Engineer: The target is an aminopeptidase P family N-terminal domain-containing protein from Hyphomicrobiales.

Target sequence: MTQPPPFPPPFPVDEYCSRLAALRIIMAERQINLLIVDQFEHMVYFSGYRSTAATYQALLIPLDQQPVAVIRALDAPIFAEKSWFADHVAYADNENPIKVVTETIKARGF

Starting nanobody, numbered sequentially like the target: QVQLQESGGGLVQAGGSLRLSCAASGSSLSGMFVGWYRQAPGKQRELVAHSNSSGDTLYADSVKGRFTISRDNAKNTVYLQMNSLKPEDTAVYYCNADLQSSKGKLSSYWGQGTQVTVSS

Predicted starting complex, target first:
Amino acid sequence: MTQPPPFPPPFPVDEYCSRLAALRIIMAERQINLLIVDQFEHMVYFSGYRSTAATYQALLIPLDQQPVAVIRALDAPIFAEKSWFADHVAYADNENPIKVVTETIKARGF
Amino acid sequence: QVQLQESGGGLVQAGGSLRLSCAASGSSLSGMFVGWYRQAPGKQRELVAHSNSSGDTLYADSVKGRFTISRDNAKNTVYLQMNSLKPEDTAVYYCNADLQSSKGKLSSYWGQGTQVTVSS
């Protein structure tokens, strides 16, 4: 029964960029260098991607570098379609996603 | 490949004004998301002013009402007007421009920074 996407169209990139800028202002005020966003509603708010995975997924949002998502590999194509930013690290179902998050933080210099 | 070069920094007394410029080359700033960050010694680099591609602006609370970001697309230049400067504004100021390809990667470009020193 899926209805066509509602009218008007999805949020423009300007909206997500403004949300990110506002978040970074708050992060700087609270001396937070990296925010890990892993609640589904918050992930939608900052990326446009709604997670349906039963496993852990997160957005990694640094203060002054490009955001990156840690995404279940089977869901990565949907993330790439829905998110305003494309950068992500995909993990296989036999990998520990928390370990992938910590390794990503190290690899990106967060 | 975009290159950003800041200028206009210097030494100024508290209460004074400076206007920073960020000249872009290699691509047009039209349609880019632009921002000014600053980094004081021993502190993290922080966003102080942002302008999205539609021209909407956002400011850190610490500079709101005193700083104004603007751009002149004909000159391919972003500005930061800084009024009522305080010693706490002392920092290296960096210009940032972000360009998103279609559904691809976000390309982020940074200038080398310009020092602003506000004496009491």
């Amino acid at each position: 029964m899926t209805q066509p996407p509602p009218f008007p169209p999805p949020f423009p990139v300007d909206e997500y960029c403004s949300r990110l800028a506002a978040l970074r202002i708050i992060m700087a005020e609270r001396q937070i260098n990296l925010l890990i966003v892993d609640q589904f509603e918050h992930m939608v708010y900052f990326s446009g991607y709604r997670s349906t995975a039963a496993t852990y997924q997160a957005l990694l949002i640094p203060l002054d570098q490009q955001p990156v998502a840690v995404i279940r590999a089977l869901d990565a194509p949907i993330f790439a379609e829905k998110s305003w930013f494309a950068d992500h690290v995909a993990y296989a179902d036999n990998e520990n996603p928390i370990k992938v998050v910590t390794e990503t933080i190290k690899a990106r210099g967060f | 490949q975009v290159q950003l070069q800041e200028s206009g920094g210097g030494l100024v007394q508290a209460g004074g004004s400076l206007r920073l410029s960020c000249a872009a080359s290699g691509s047009s700033l039209s349609g880019m998301f632009v921002g000014w960050y600053r980094q004081a010694p021993g502190k993290q680099r922080e966003l102080v002013a942002h302008s999205n591609s539609s021209g909407d602006t956002l400011y850190a609370d610490s500079v709101k009402g005193r700083f104004t970001i603007s751009r002149d697309n004909a000159k391919n230049t972003v500005y930061l007007q800084m009024n009522s400067l305080k010693p706490e504004d002392t920092a290296v100021y960096y210009c940032n421009a972000d360009l998103q390809s279609s559904k691809g990667k976000l390309s982020s470009y940074w200038g080398q920074g310009t020092q602003v020193t506000v004496s009491s």

Analyst: All the structures and outcomes here come from computational prediction, and none from experiment.

Engineer: What happens with D98W and S107L, both in the nanobody's CDR3?

Analyst: The pair is predicted to strengthen binding and becomes the template, the design that new changes build on. D98 has no stable contact, whereas W98 lies against target Q66, P67 and W84. Position 107 only grazes target Q66 either way. The nanobody also repositions: its Y37 gains a hydrogen bond to target R24, while its Q100 lets go of target W84. The broad tryptophan ring is a plausible source of the gain, but this mutant does not isolate it.

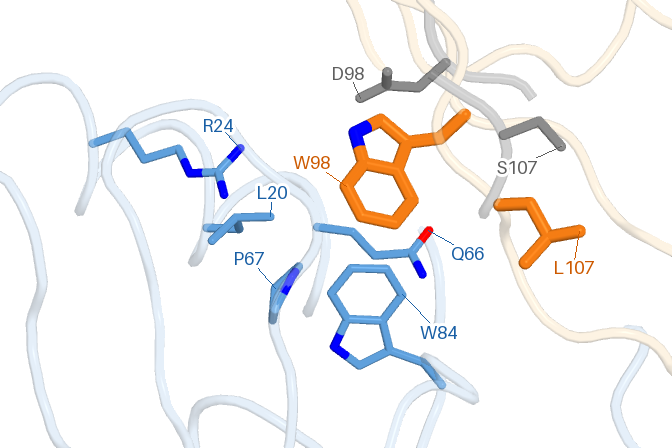
D98W and S107L near target L20, R24, Q66, P67 and W84, with old side chains gray, new ones orange and target residues blue. Each close-up shows one of several predicted models, with close polar atoms joined by dashes; the text counts only contacts that most of the models share.

Engineer: And S108Q, in the same loop?

Analyst: It is predicted to be beneficial, so it joins the template. Like serine, glutamine rests against target Q66 and bonds to it through the backbone. It adds hydrogen bonds to target R24 and the backbone of target D64, probably because its longer side chain brings an amide within reach.

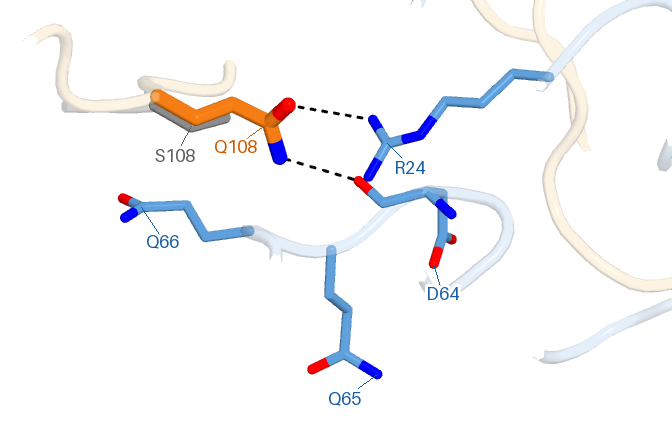
S108Q beside target R24, D64, Q65 and Q66.

Engineer: What about Q100E, which puts a negative charge in CDR3?

Analyst: That is predicted to be neutral, and the template stays. Neither residue holds a lasting contact in this pose, so the charge has no obvious partner.

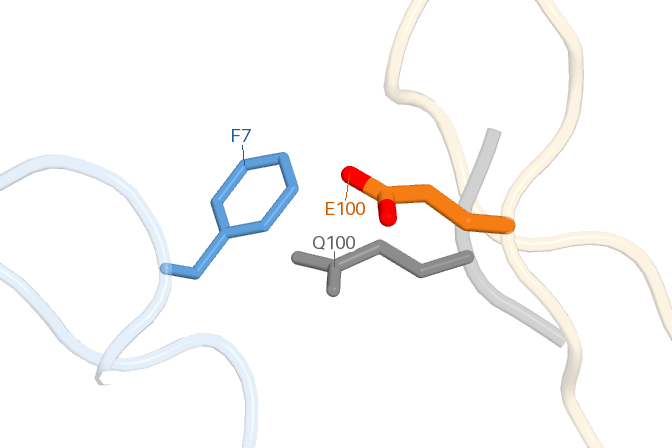
Q100E with target F7.

Engineer: How do N52I and L58F fare in CDR2?

Analyst: They are expected to neither help nor hurt. I52 stays against target D14 but cannot make asparagine's hydrogen bond to target S18. F58 trades target A21 and A22 for I25, and the pose moves. Gains and losses may simply balance.

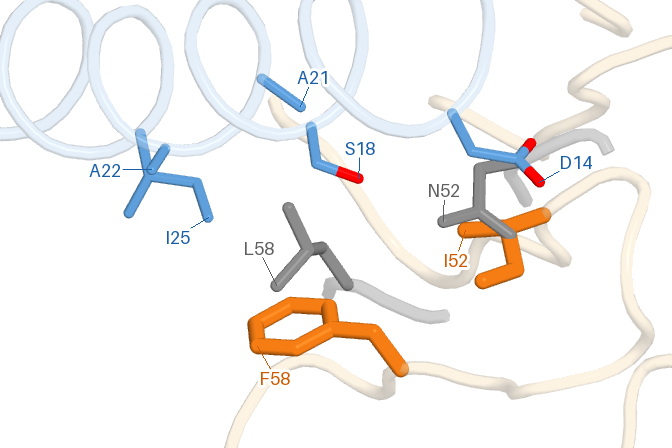
L58F and N52I with target D14, S18, A21, A22 and I25.

Engineer: Suppose L58T in CDR2 comes with K105N in CDR3?

Analyst: This mutant is predicted to weaken binding and is dropped. T58 touches target I25 instead of A21 and A22. N105 still meets target A86 but loses lysine's hydrogen bonds to the target backbone at A80 and S83. Less hydrophobic cover or shorter reach could be responsible, and the two cannot be separated here.

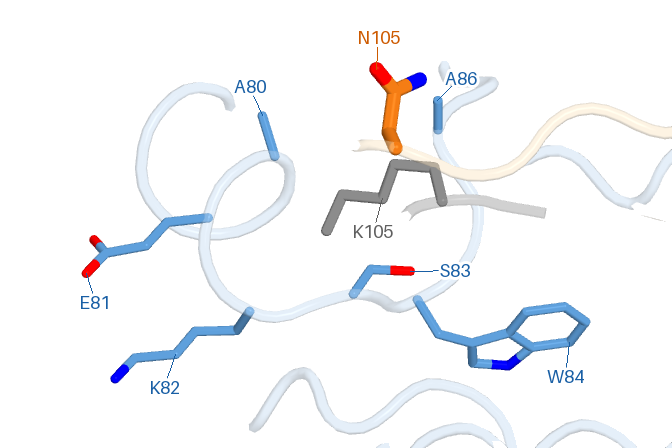
K105N near target A80, E81, K82, S83, W84 and A86.

Engineer: What do G104A and L106A do in CDR3?

Analyst: The predicted effect is neutral. A104 finds target P9, where glycine had no regular partner. A106 gives up target V13 but still sits against target W84 and keeps its backbone-to-backbone hydrogen bond there. Such a bond needs no particular side chain, which may explain the tolerance.

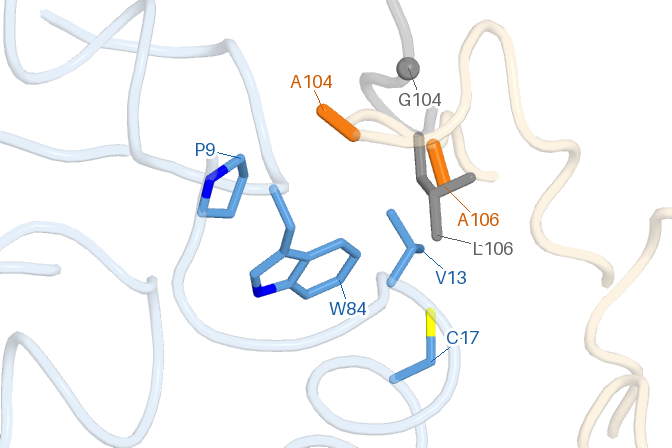
L106A and G104A with target P9, V13, C17 and W84.

Engineer: What about F33S in CDR1?

Analyst: It is expected to help and enters the template. Phenylalanine lies against target V13, D14 and C17, while serine just brushes V13 and C17. However, the nanobody's H50 and W98 now reach target C17, and its Q100 reaches target P12. My inference is that a small residue lets its neighbors settle against that helix.

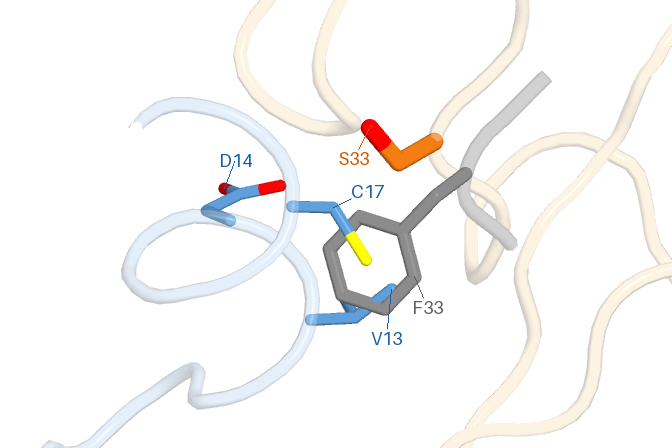
F33S facing target V13, D14 and C17.

Engineer: And N52R in CDR2 with W98V in CDR3?

Analyst: That combination is predicted to be strongly deleterious. R52 keeps the contact with target D14 and adds a salt bridge to E15 and a hydrogen bond to S18. But W98 covers target C17, L20, Q66 and F85 in the template, and valine retains only C17. Losing that coverage probably outweighs the new polar contacts, though arginine may carry its own cost.

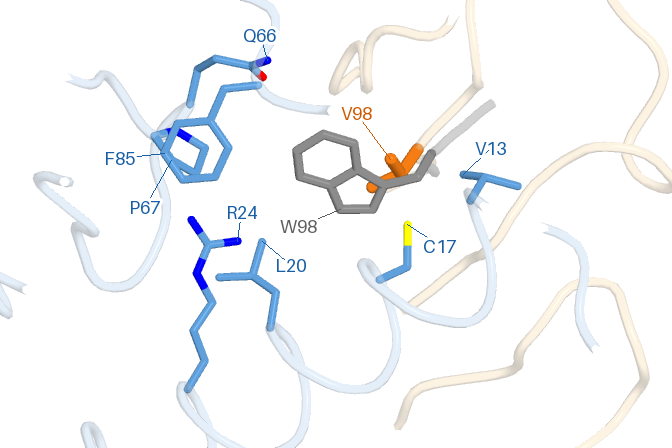
W98V with target V13, C17, L20, R24, Q66, P67 and F85.

Engineer: Does S28T in CDR1 matter?

Analyst: Predicted binding is essentially unchanged. Neither serine nor threonine engages the target, so the extra methyl group has nothing to meet.

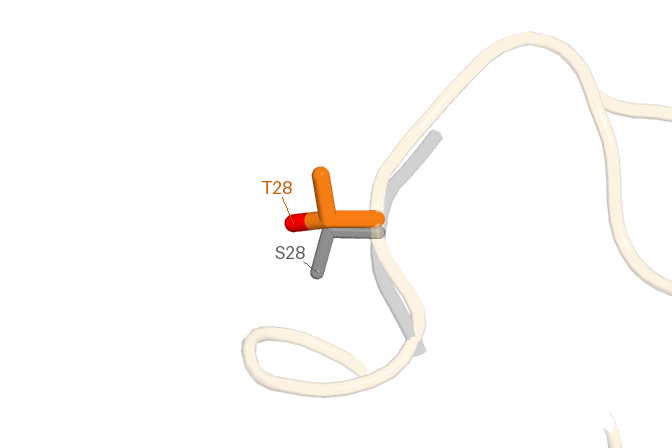
S28T, with no target residue close enough to draw.

Engineer: What about two acids, L58D in CDR2 and W98E in CDR3?

Analyst: They are predicted to weaken binding sharply. E98 forms a salt bridge with target R24 but abandons all of tryptophan's packing. D58 leaves target A21 and A22 and lies against I25, a poor setting for a charge. One ion pair seems unable to make up for the hydrophobic contact lost at the two sites.

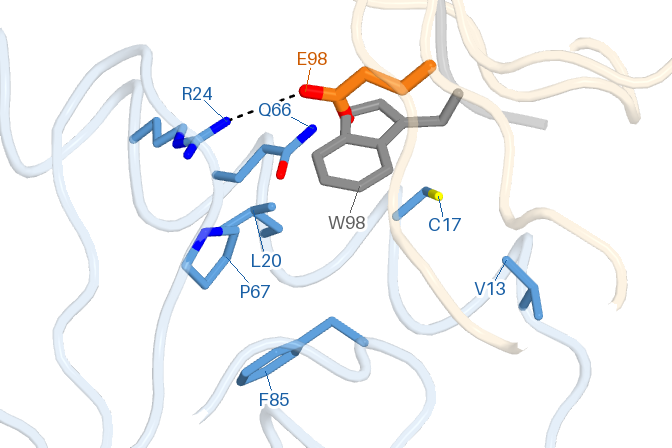
W98E with target V13, C17, L20, R24, Q66, P67 and F85.

Engineer: How does M32V in CDR1 come out?

Analyst: It is neutral in the predictions. Position 32 has no persistent contact with either side chain. Nearby, a hydrogen bond to target D14 passes from the nanobody's S54 to its S33, without evident consequence.

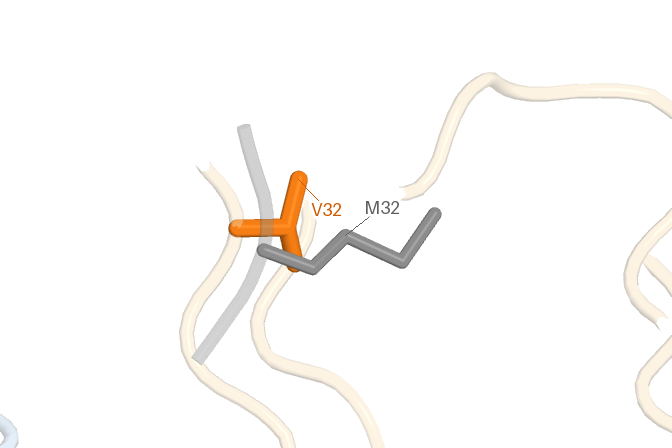
M32V, with no target residue within drawing range.

Engineer: And S54D in CDR2?

Analyst: It is expected to make little difference. Serine hydrogen-bonds to target D14 through both backbone and side chain, while aspartate loses those bonds and sets one negative charge beside another. That would ordinarily be unfavorable, so the contacts do not explain this outcome.

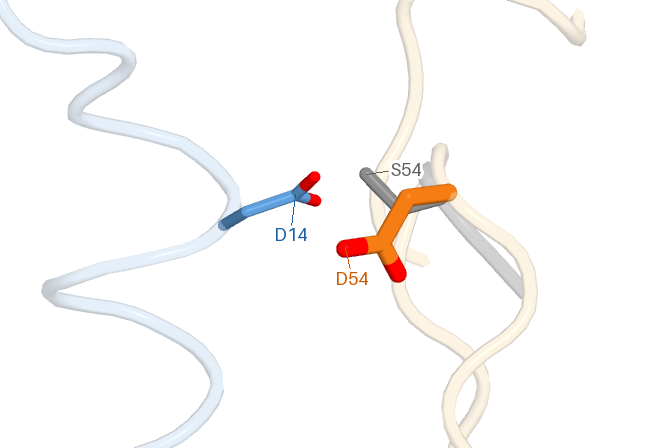
S54D next to target D14.

Engineer: What if S33A in CDR1 is paired with L107S in CDR3?

Analyst: The pair is predicted to be neutral. A33 nestles against target C17, and S107 skims target Q66, where leucine has no firm contact. This suggests that smallness matters more than the hydroxyl at 33, and that the earlier S107L contributes little.

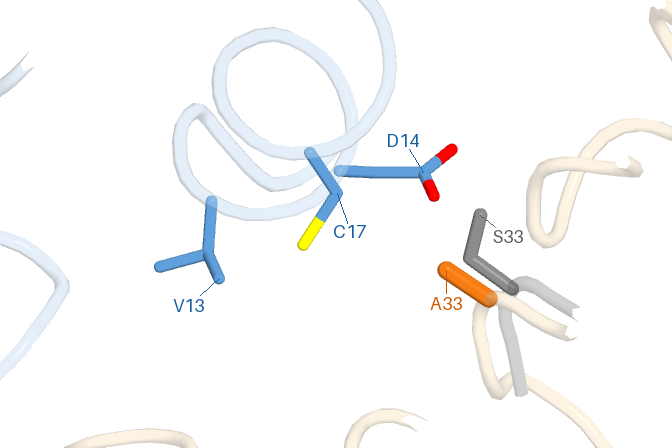
S33A facing target V13, D14 and C17.

Engineer: What does L99A do in CDR3?

Analyst: No real change in binding is predicted. Leucine only brushes target V13, so alanine has little to lose. The neighboring Q100 also slips off target P12, apparently at little cost.

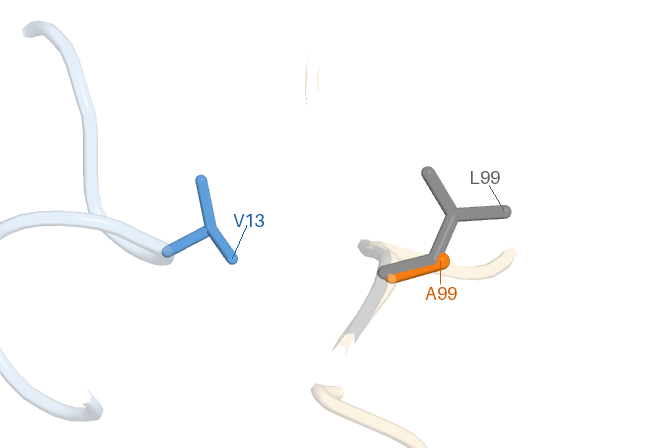
L99A near target V13.

Engineer: And G31D in CDR1?

Analyst: Its expected effect is neutral. Glycine's faint touch on target V13 disappears, and aspartate finds no partner. Target C17 exchanges contact with the nanobody's H50 for contact with its L106.

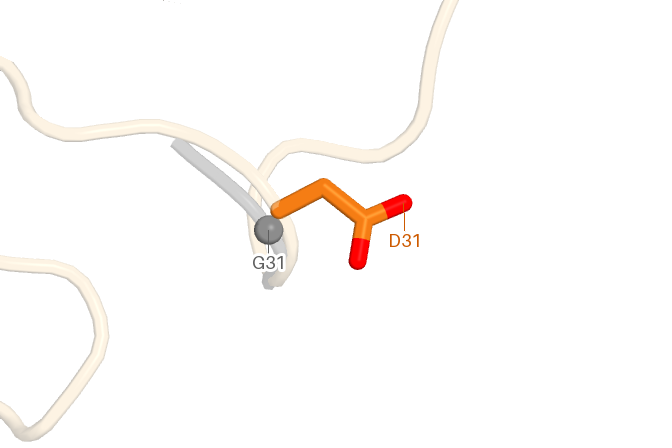
G31D, with no target residue near enough to show.

Engineer: How about S33K in CDR1 with L99E in CDR3?

Analyst: This mutant is expected to hurt considerably. K33 presses on target D14 and C17 and forms a salt bridge with D14, while E99 has no stable contact. Meanwhile the nanobody's H50 loses target C17, its Q100 loses P12, and its S54 loses a hydrogen bond to D14. Renewed bulk at 33 would fit the phenylalanine result, but neutral mutants lose these contacts too, and E99 may share the blame.

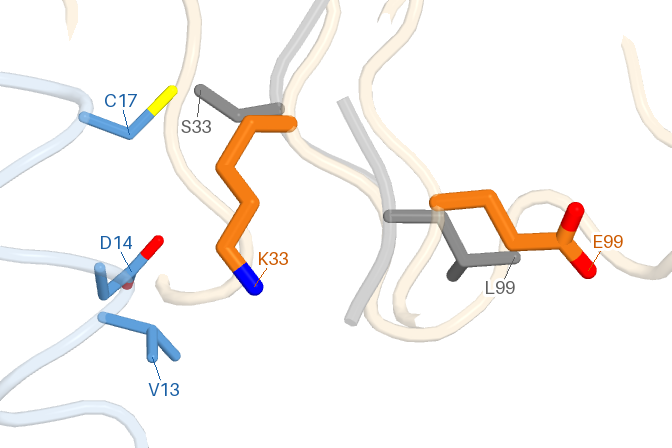
S33K and L99E with target V13, D14 and C17.

Engineer: What about G31F, an aromatic in CDR1?

Analyst: It is predicted to leave binding about where it is. The ring finds no lasting contact to replace glycine's slight one with target V13. With aspartate also tolerated, position 31 seems peripheral.

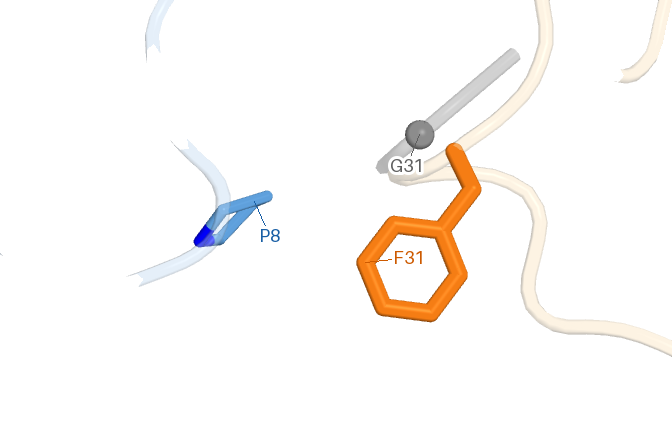
G31F with target P8.

Engineer: And K105F in CDR3?

Analyst: That change is predicted to be neutral. Lysine bonds to the target backbone at A80 and S83 and lies along W84 and A86, whereas phenylalanine rests on target F85 and A86. Added hydrophobic contact may offset the lost bonds, something the earlier asparagine could not offer.

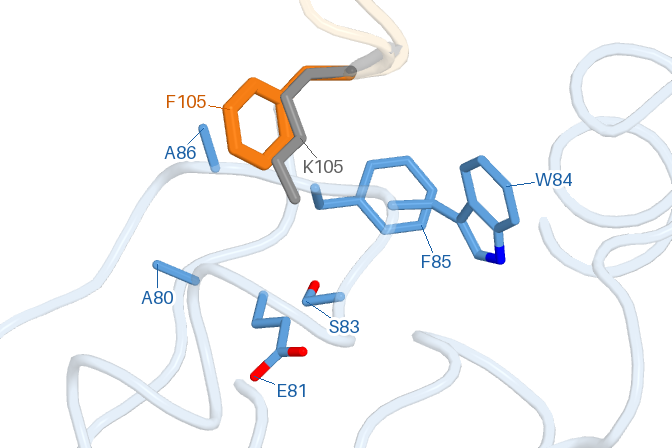
K105F with target A80, E81, S83, W84, F85 and A86.

Engineer: What happens with W98Y and G104Y, both in CDR3?

Analyst: Together they are predicted to be deleterious. Y98 keeps target C17 and gains W84 and a hydrogen bond to R24, but loses L20, Q66 and F85. Y104 spreads over target P5, P8, P9 and V13, where glycine only grazed W84. Tyrosine may fill tryptophan's space less well, although a cost from Y104 cannot be excluded.

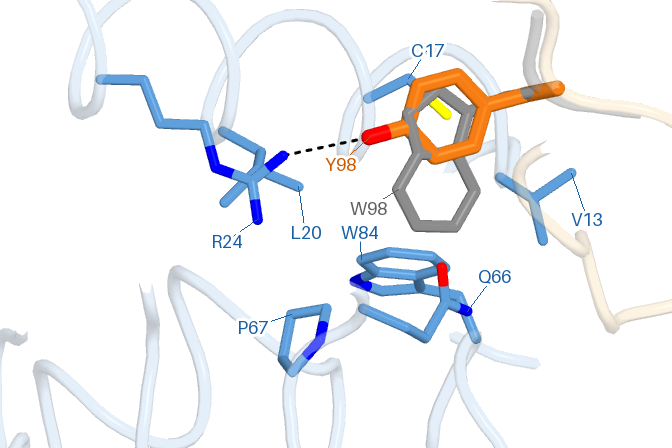
W98Y with target V13, C17, L20, R24, Q66, P67 and W84.

Engineer: Which design comes out best overall?

Analyst: The template carrying F33S, D98W, S107L and S108Q. It is predicted to bind far better than the starting nanobody, and its modelled interface is confident.

Its sequence is: QVQLQESGGGLVQAGGSLRLSCAASGSSLSGMSVGWYRQAPGKQRELVAHSNSSGDTLYADSVKGRFTISRDNAKNTVYLQMNSLKPEDTAVYYCNAWLQSSKGKLLQYWGQGTQVTVSS

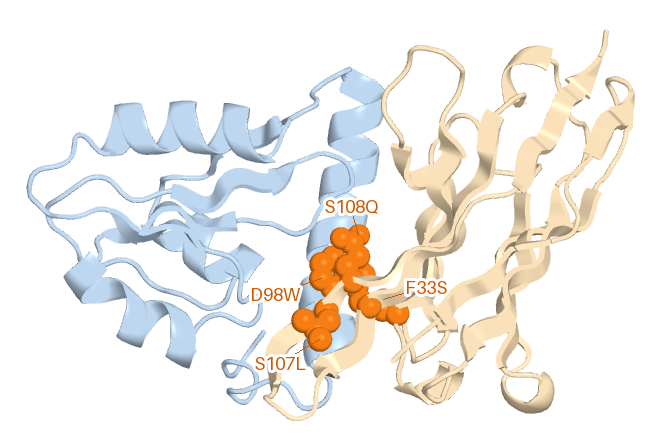
The whole final complex, with the target pale blue, the nanobody pale orange and side chains that differ from the start as orange spheres.

Engineer: So what does this target want from a binder?

Analyst: The predictions favor a large hydrophobic ring at nanobody position 98, covering target C17, L20, Q66 and F85. Every mutant replacing that tryptophan fares worse, though each carries a second change. They also favor glutamine at 108, bonding to the target's D64 and Q66 loop, and a small residue, serine or alanine, at 33. Lysine or phenylalanine suits 105, while the backbone at 106 pairs with target W84. At 58, leucine or phenylalanine looks preferable to a polar residue, again judging from paired changes.

In the model, the nanobody's framework contributes too, with Y37 bonding to target R24, R45 pairing with D64, and L47 covering A21 and I25. Its S53 and S54 bond to target D14, although S54 proves replaceable. Positions 28, 31, 32 and 100 tolerate the changes tried. The predictions argue against bulk at 33, and against giving up hydrophobic packing at 98 to gain a salt bridge or hydrogen bond.